Design review of a nanobody against a bacterial HicB family protein

Target, a bacterial HicB family protein: MKMKTNDAFDGFTIELFKDTDGDWLARFEELPNVSAFGNSPEKALQELQQAWTLMKESYISHNQSIPLAPSRKEYSGQFNVRVDKRVHRALVLEALRAKISLNALVSQKLTLSVNNEKSSYSS

Starting nanobody: QLQLVESGGGLVQAGGSLRLSCTASGSPYAMGWFRQGPGKEREFVAVINLATGSTYYVDSVKGRFTISRDNAKNTLYLQMNSLKSEDTAVYYCAAKAFSGGMATRYWGKGTRVTVSS

Structure prediction before any mutation:
Amino acid sequence: MKMKTNDAFDGFTIELFKDTDGDWLARFEELPNVSAFGNSPEKALQELQQAWTLMKESYISHNQSIPLAPSRKEYSGQFNVRVDKRVHRALVLEALRAKISLNALVSQKLTLSVNNEKSSYSS
Amino acid sequence: QLQLVESGGGLVQAGGSLRLSCTASGSPYAMGWFRQGPGKEREFVAVINLATGSTYYVDSVKGRFTISRDNAKNTLYLQMNSLKSEDTAVYYCAAKAFSGGMATRYWGKGTRVTVSS
């Protein structure tokens, strides 16, 4: 179960590593400068949470924006892509045959691809 | 790749004070001090978590030694007060950093502290 408002790590992905001394390093995958260690996985995670709390306070005190995890960034839904010319032509021709705009066709294909990932990765 | 340079060692009378410094290259997540007395094995002295400022000390130095860091200069300090002859040792700066998928400990070359009675 995922609790959005109680996530102490604000949606960042946590990596845990055991070092050769038997200590544990914990860090954010997306923001690796946020890291901490402990003599157990639990202690390393506790120290990482404290490190993140202190880092957020530092951003605020220096009038800087707190970084957002990629999963929590706001997205406009508008972006640019570059594709192979043959793919571009194929999409244009398919849109013409379907009597819809290129944007509508691409949006439909992207929506299907994103929604189908759950069934595609079961094996 | 991480380099550590210690300074501040010397001769001091029992009851005196001394401040060791260690400058680190790179981005360690932990720094600390170890020491090796004559005829003894190297022993842990103190460590600081560079992200949180949490500190831990061996019992024999608690209340006498203080580990700290100057974030602006990437420099670790060990303030040693109320020194005893038992504190005579080569003091080594140590750091842990993540590089190439591994968490690795790095050592400085050491700085000698001699406490005379």
């Amino acid at each position: 179960m995922k609790m959005k408002t109680n996530d102490a790590f604000d949606g960042f992905t946590i990596e845990l590593f055991k070092d050769t001394d038997g200590d544990w390093l914990a860090r954010f995958e997306e923001l690796p400068n946020v890291s901490a260690f402990g003599n157990s996985p639990e202690k390393a995670l506790q120290e990482l949470q404290q490190a993140w709390t202190l880092m957020k306070e530092s951003y605020i005190s220096h009038n800087q924006s707190i970084p957002l995890a990629p999963s929590r960034k706001e997205y406009s839904g508008q972006f640019n892509v570059r594709v192979d010319k043959r793919v571009h032509r194929a999409l244009v021709l398919e849109a013409l045959r379907a009597k819809i705009s290129l944007n509508a066709l691409v949006s439909q294909k992207l929506t299907l691809s994103v929604n189908n990932e759950k069934s595609s990765y079961s094996s | 790749q991480l380099q550590l340079v210690e300074s501040g060692g010397g001769l001091v009378q029992a009851g005196g004070s001394l401040r060791l410094s260690c400058t680190a290259s790179g981005s360690p997540y932990a720094m600390g001090w170890f020491r090796q007395g004559p005829g003894k094995e190297r022993e842990f002295v103190a460590v600081i978590n560079l992200a949180t400022g949490s500190t831990y000390y061996v019992d024999s130095v608690k209340g006498r030694f203080t580990i700290s860091r100057d974030n602006a200069k990437n420099t670790l300090y060990l303030q040693m007060n109320s020194l005893k002859s038992e504190d005579t040792a080569v003091y080594y700066c140590a750091a842990k950093a993540f590089s190439g998928g591994m968490a690795t400990r790095y050592w400085g070359k050491g700085t000698r502290v001699t406490v005379s009675s």

The target site comprised strands bearing hydrophobic Leu25 and Phe37, an acidic cluster of Asp19, Asp21 and Asp23, and a helix presenting Lys43, Glu47, Gln50 and Ala51. Numbering is sequential along each chain and follows no antibody scheme. All structures and outcomes here were computed, and none was measured.

Round 1 applied p.Ala30Phe + p.Phe98Ile to the binder's CDR1 and CDR3 loops. The starting design had no reliable placement on the target, so its contacts were unknown. The pair was predicted to be harmless, but placement stayed uncertain and it was not kept.

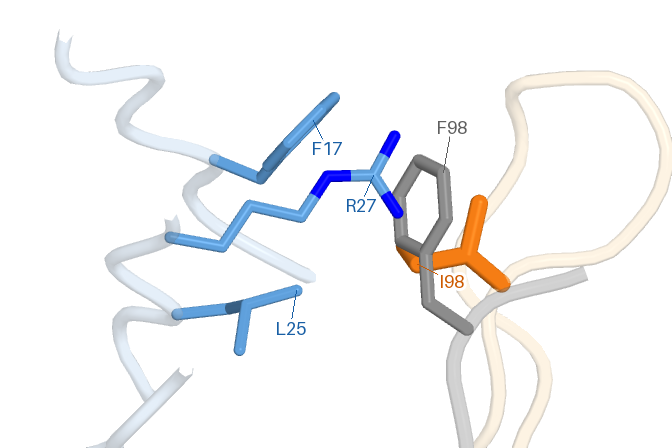
Binder p.Phe98Ile, with the old side chain gray, the new one orange, and target Phe17, Leu25 and Arg27 blue. Each close-up shows one of several predicted models, with close polar atoms joined by dashes; the text goes by what most predictions agree on, which may be fewer bonds.

Round 2, p.Lys96Asn + p.Arg105Ser, removed two positive charges from CDR3, neither with a known partner. The predicted effect was negative. No dependable contacts were available to explain it.

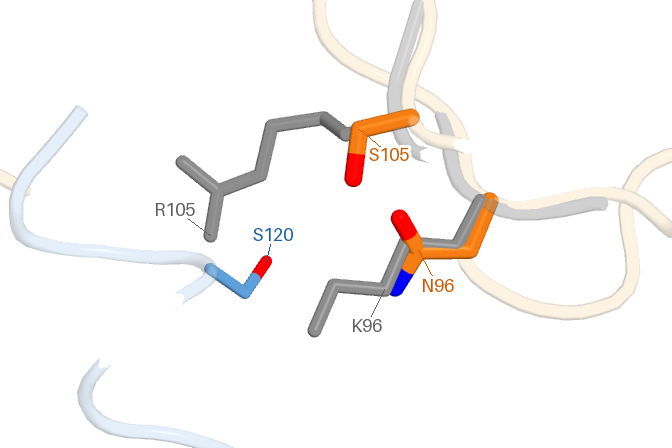
Binder p.Lys96Asn + p.Arg105Ser with target Ser120, the old binder overlaid on the new pose.

Round 3 tried p.Ser54Gly in CDR2, still on the unplaced starting design. It underperformed in silico and gave no trustworthy structure from which to infer why.

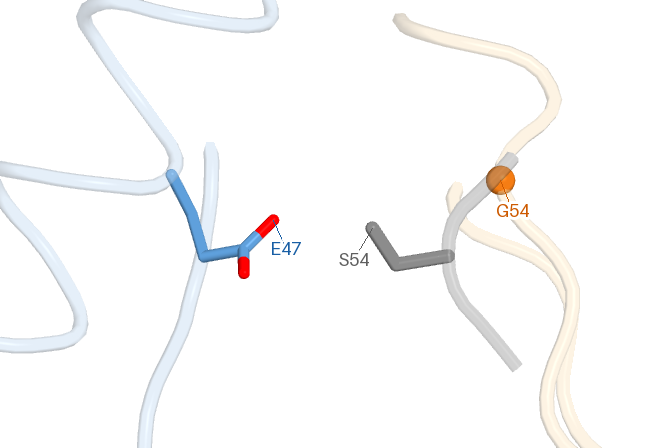
Binder p.Ser54Gly with target Glu47.

Round 4 made p.Thr52Ser + p.Ser54Gly, again without known prior contacts. The pair was expected to help and became the working design. Binder Ser52 hydrogen-bonded to target Glu47 and lay against Gln50 and Ala51 on that helix, while binder Gly54 grazed Glu47. Since the glycine alone had underperformed, removing threonine's methyl group mattered, perhaps by letting the hydroxyl approach the helix. Whether the serine needed the glycine went untested.

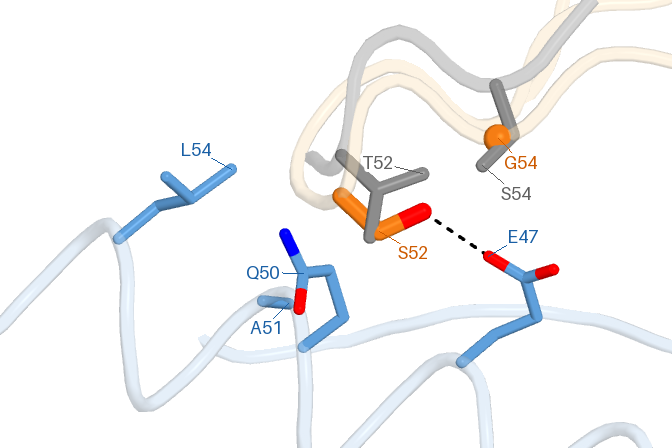
Binder p.Thr52Ser + p.Ser54Gly with target Glu47, Gln50, Ala51 and Leu54.

Round 5 introduced p.Ala103Asp in CDR3, where the alanine touched target Asp19 and shared a backbone hydrogen bond with target Thr20. It was predicted to destabilize the complex. The binder lost its defined placement, plausibly through repulsion between the new carboxylate and the acidic cluster.

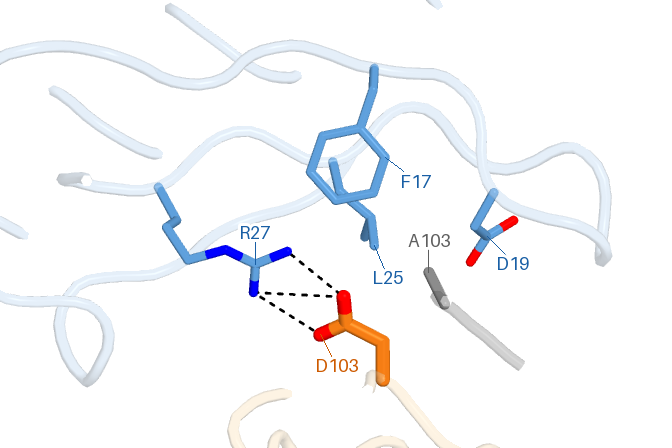
Binder p.Ala103Asp with target Phe17, Asp19, Leu25 and Arg27.

Round 6, p.Ala51Asn, changed a CDR2 alanine that only brushed target Ser35, Ala51 and Leu54. The predicted effect was neutral, and alanine stayed. The asparagine hydrogen-bonded to the target backbone at Asn33 and Ser35 and to the Ser35 side chain, perhaps only repaying the cost of taking an amide out of water.

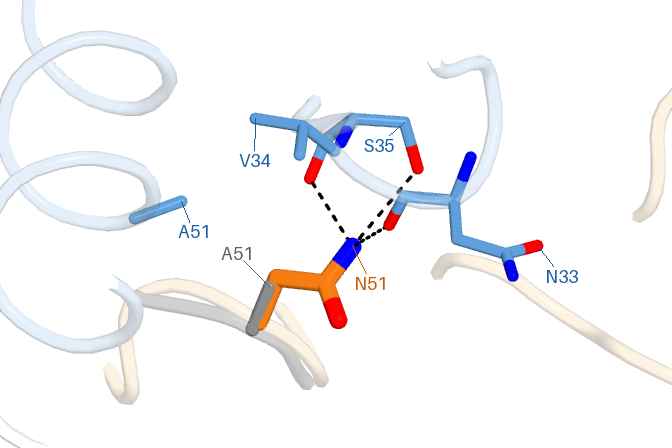
Binder p.Ala51Asn with target Asn33, Val34, Ser35 and Ala51.

Round 7 replaced the same lightly engaged alanine through p.Ala51Leu. This outperformed the working design in silico and was carried forward. The leucine reached target Val34, Ala51 and Met55, suggesting that this nonpolar patch rewarded hydrophobic packing more than hydrogen bonding nearby.

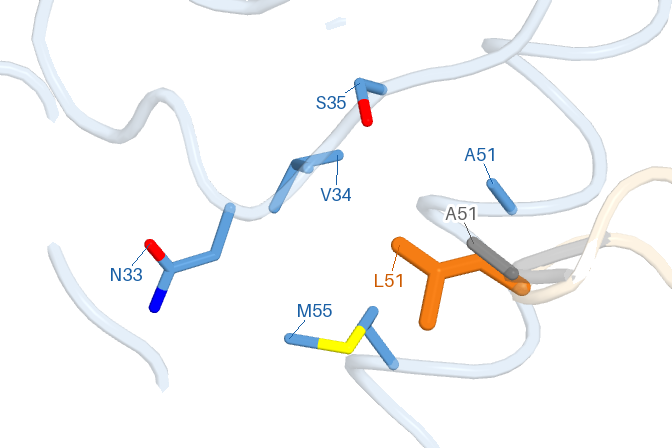
Binder p.Ala51Leu with target Asn33, Val34, Ser35, Ala51 and Met55.

Round 8, p.Phe98Leu, replaced a ring resting against target Phe17, Leu25 and Arg27. The mutation was expected to hurt. Leucine kept the latter two contacts but lost Phe17, which likely explained the cost in this arrangement of CDR3.

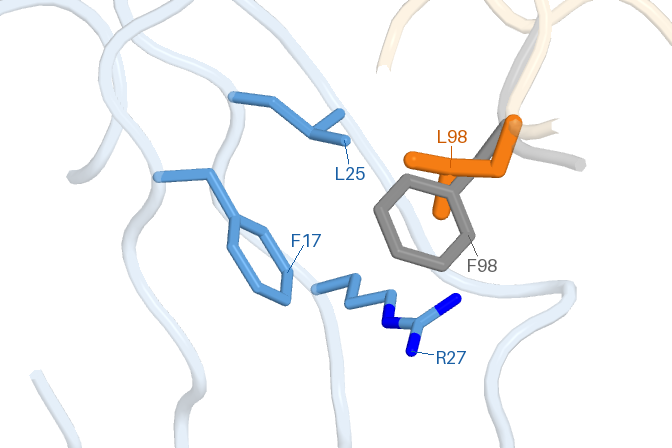
Binder p.Phe98Leu with target Phe17, Leu25 and Arg27.

Round 9 made p.Asn49Tyr in CDR2. The asparagine hydrogen-bonded to the backbone of target Phe37 and touched both that residue and target Glu47. The predicted effect was strongly negative, and no reliable placement remained. Tyrosine was probably too large to reproduce the amide's close approach to the strand.

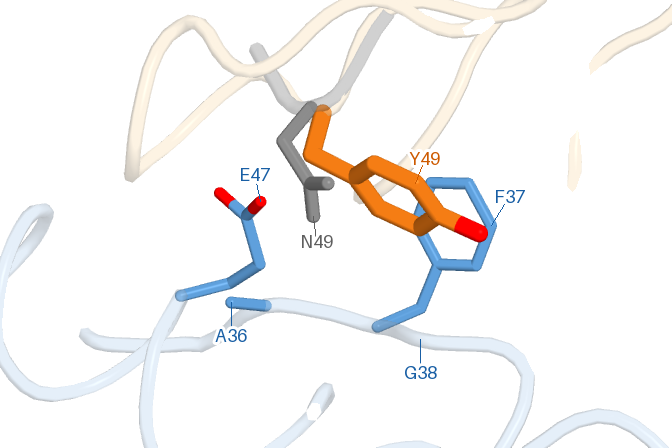
Binder p.Asn49Tyr overlaid on the earlier pose, with target Ala36, Phe37, Gly38 and Glu47.

Round 10 combined p.Ala30Trp + p.Leu51Phe. The alanine sat against target Phe37, and the leucine against target Val34, Ala51 and Met55. The pair was predicted to be very harmful. The binder no longer docked convincingly, possibly because one or both rings crowded the interface.

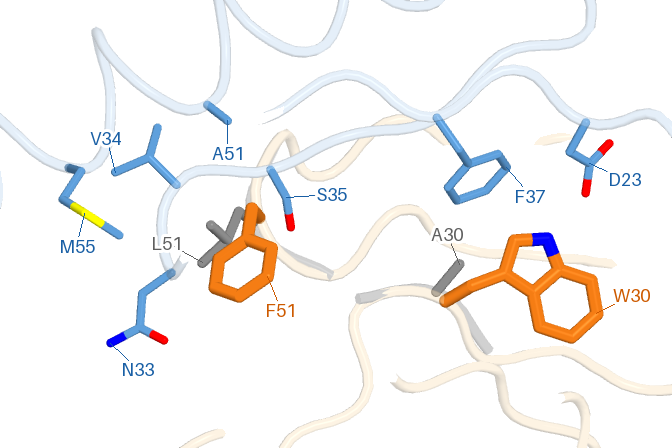
Binder p.Ala30Trp + p.Leu51Phe with target residues including Val34, Phe37, Ala51 and Met55.

Round 11 tried p.Ser52Asn + p.Phe98Val. The serine hydrogen-bonded to target Glu47, and the phenylalanine contacted target Phe17, Leu25 and Arg27. The variant underperformed badly in silico and could not be placed with confidence. A disturbed hydrogen bond, reduced packing or both could have been responsible.

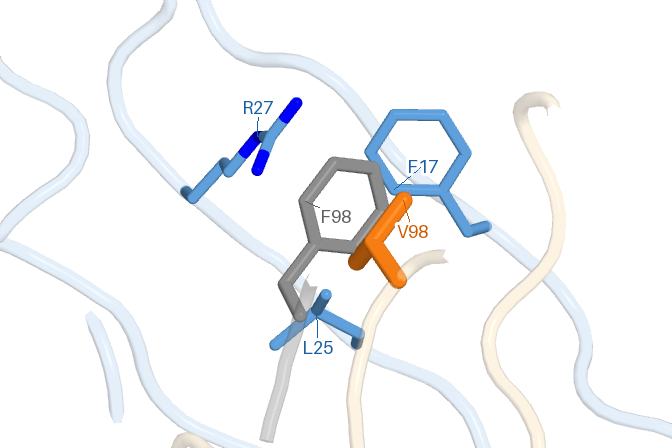
Binder p.Phe98Val with target Phe17, Leu25 and Arg27.

Round 12, p.Phe98Gly, removed that same ring and left no side chain. It was predicted to be harmful. The glycine held no steady contact, and binder Ala103 lost target Asp19, although binder Arg105 gained a salt bridge to target Asp23. The lost packing apparently outweighed that gain.

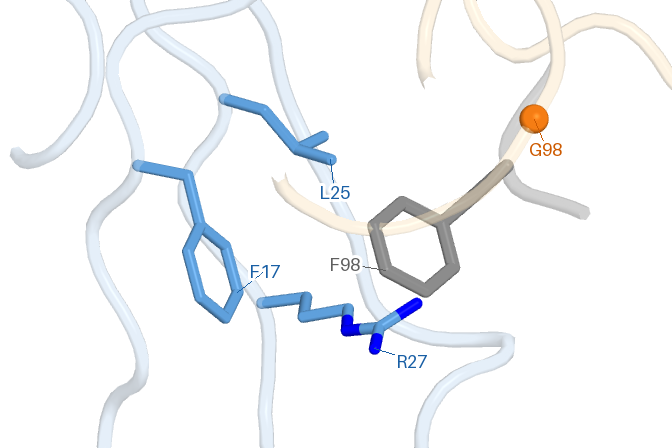
Binder p.Phe98Gly with target Phe17, Leu25 and Arg27.

Round 13 applied p.Ala103Phe to an alanine then touching target Asp19 and Leu25. It was predicted to stabilize the complex and joined the working design. The ring kept both contacts and added target Phe17 and Lys18, probably burying more surface without the charge that aspartate had brought.

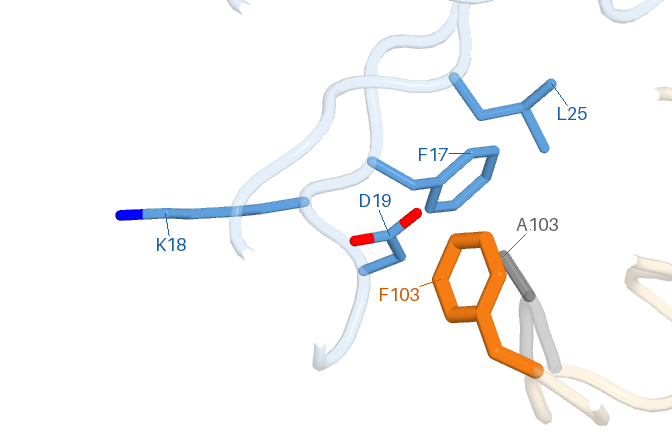
Binder p.Ala103Phe with target Phe17, Lys18, Asp19 and Leu25.

Round 14 combined p.Asn49Tyr + p.Lys96Asn. The asparagine at 49 still bonded to the backbone of target Phe37, and the lysine formed salt bridges with target Asp19, Asp21 and Asp23. The pair was expected to hurt greatly, and placement became uncertain. The tyrosine alone had already done as much, so the cost of losing the lysine could not be separated out.

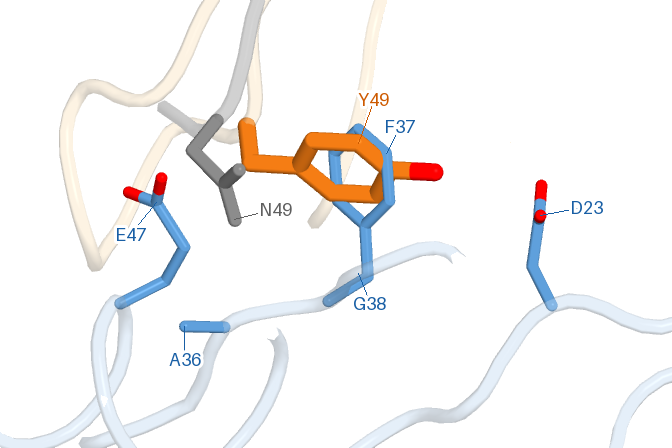
Binder p.Asn49Tyr overlaid on the earlier pose, with target Asp23, Ala36, Phe37, Gly38 and Glu47.

Round 15 made p.Val47Ile + p.Ile48Trp at the base of CDR2, where the valine leaned on target Phe37 and the isoleucine just reached it. The predicted effect was strongly negative, with no dependable binding geometry. Added bulk may have crowded target Phe37 or distorted the strand supporting the binder's loop.

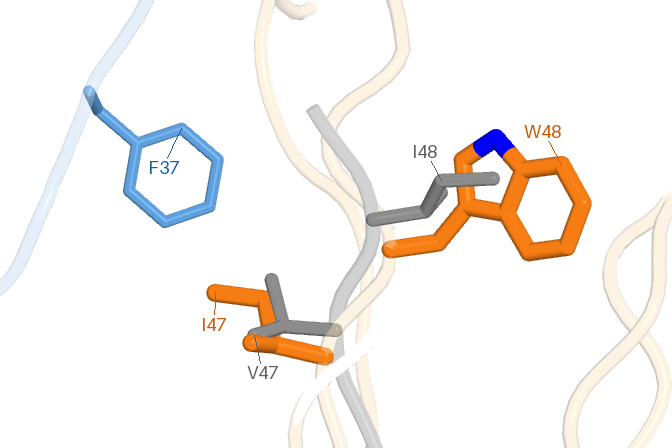
Binder p.Val47Ile + p.Ile48Trp with target Phe37.

Round 16 tried p.Tyr29His + p.Phe98Leu. The CDR1 tyrosine touched target Leu25 and Phe37, and the phenylalanine touched target Phe17, Leu25 and Arg27. The pair was predicted to be helpful and was kept. Binder His29 lay against target Asn33 and Ser35 and hydrogen-bonded to the Asn33 backbone, while binder Leu98 only skimmed target Pro32 and Asn33.

Elsewhere, the binder's Gly54 and Thr55 gained backbone hydrogen bonds to target Glu47 and Lys43, respectively, and its Tyr56 reached target Gly38. Binder Val47, Leu51 and Phe103 lost their respective contacts with target Phe37, Val34 and Phe17. The interface had apparently resettled. Because the leucine alone had underperformed, the histidine likely enabled the shift, though it was never tried by itself.

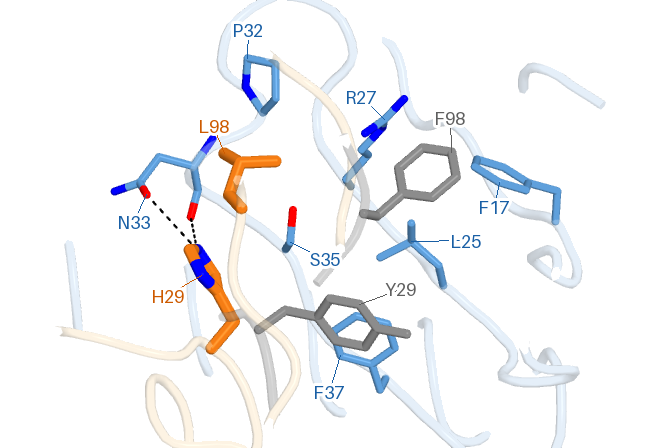
Binder p.Tyr29His + p.Phe98Leu with target Phe17, Leu25, Arg27, Pro32, Asn33, Ser35 and Phe37.

Round 17 introduced p.Ser52Arg + p.Phe103Trp. The serine held its hydrogen bond to target Glu47, and the phenylalanine now rested on target Leu25, Ser35 and Phe37. The pair was predicted to destabilize the complex severely. No reliable placement survived, and either larger side chain might have exceeded the available room.

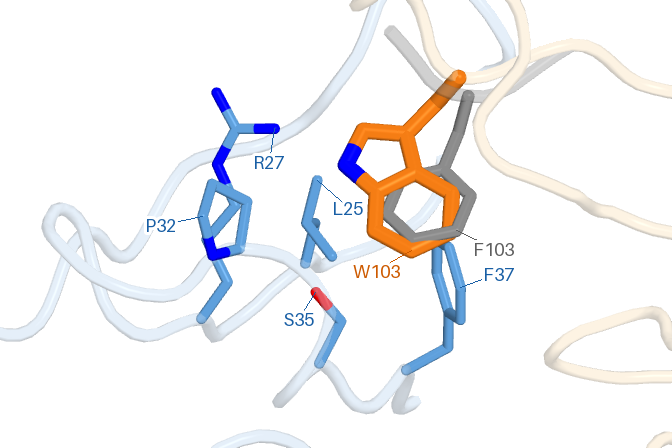
Binder p.Phe103Trp overlaid on the earlier pose, with target Leu25, Arg27, Pro32, Ser35 and Phe37.

Round 18, p.Leu51Ala + p.Gly54Ser, restored two starting residues. The leucine touched target Ala51, and the glycine's backbone bonded to target Glu47. The variant underperformed by a wide margin in silico and lost its defined position. Reduced packing or a loop shape less accessible to serine could have contributed, but neither mutation was isolated in this background.

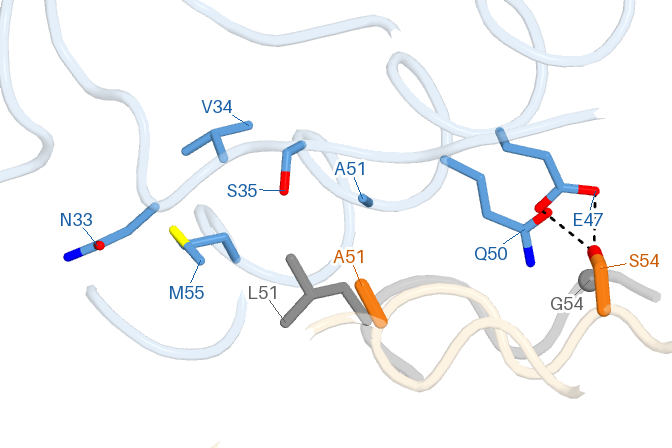
Binder p.Leu51Ala + p.Gly54Ser with target residues including Val34, Glu47, Ala51 and Met55.

The best design overall came from round 16 and carried p.Tyr29His + p.Ala51Leu + p.Thr52Ser + p.Ser54Gly + p.Phe98Leu + p.Ala103Phe. It far outperformed the start in silico, with a confidently predicted interface.

Final nanobody: QLQLVESGGGLVQAGGSLRLSCTASGSPHAMGWFRQGPGKEREFVAVINLLSGGTYYVDSVKGRFTISRDNAKNTLYLQMNSLKSEDTAVYYCAAKALSGGMFTRYWGKGTRVTVSS

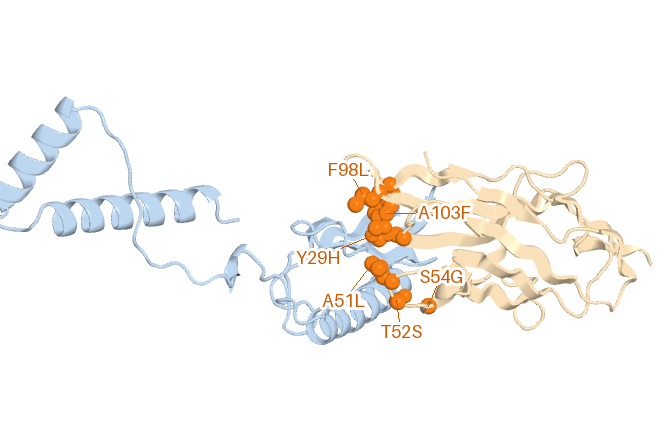
The whole final complex, with the target pale blue, the binder pale orange and side chains that differ from the start as orange spheres.

Against this target, the predictions favored a closely fitted CDR2. That meant binder Asn49 bonding to the backbone of target Phe37, an aliphatic Leu51 against the helix, and small Ser52 and Gly54 beside target Glu47. Binder Ala30 and Tyr56 also packed around target Phe37. In CDR3, the favored design offered positive Lys96 and Arg105 to the acidic cluster, though neither was tested alone, and Phe103 to the hydrophobic strand surface. At binder position 98, phenylalanine was preferred over leucine or glycine while Tyr29 remained, and leucine was favored only together with His29.

The predictions disfavored an acid at binder position 103 and tyrosine at 49. They also disfavored reverting 51 and 54 together, and paired increases in bulk at 30 and 51, 47 and 48, or 52 and 103.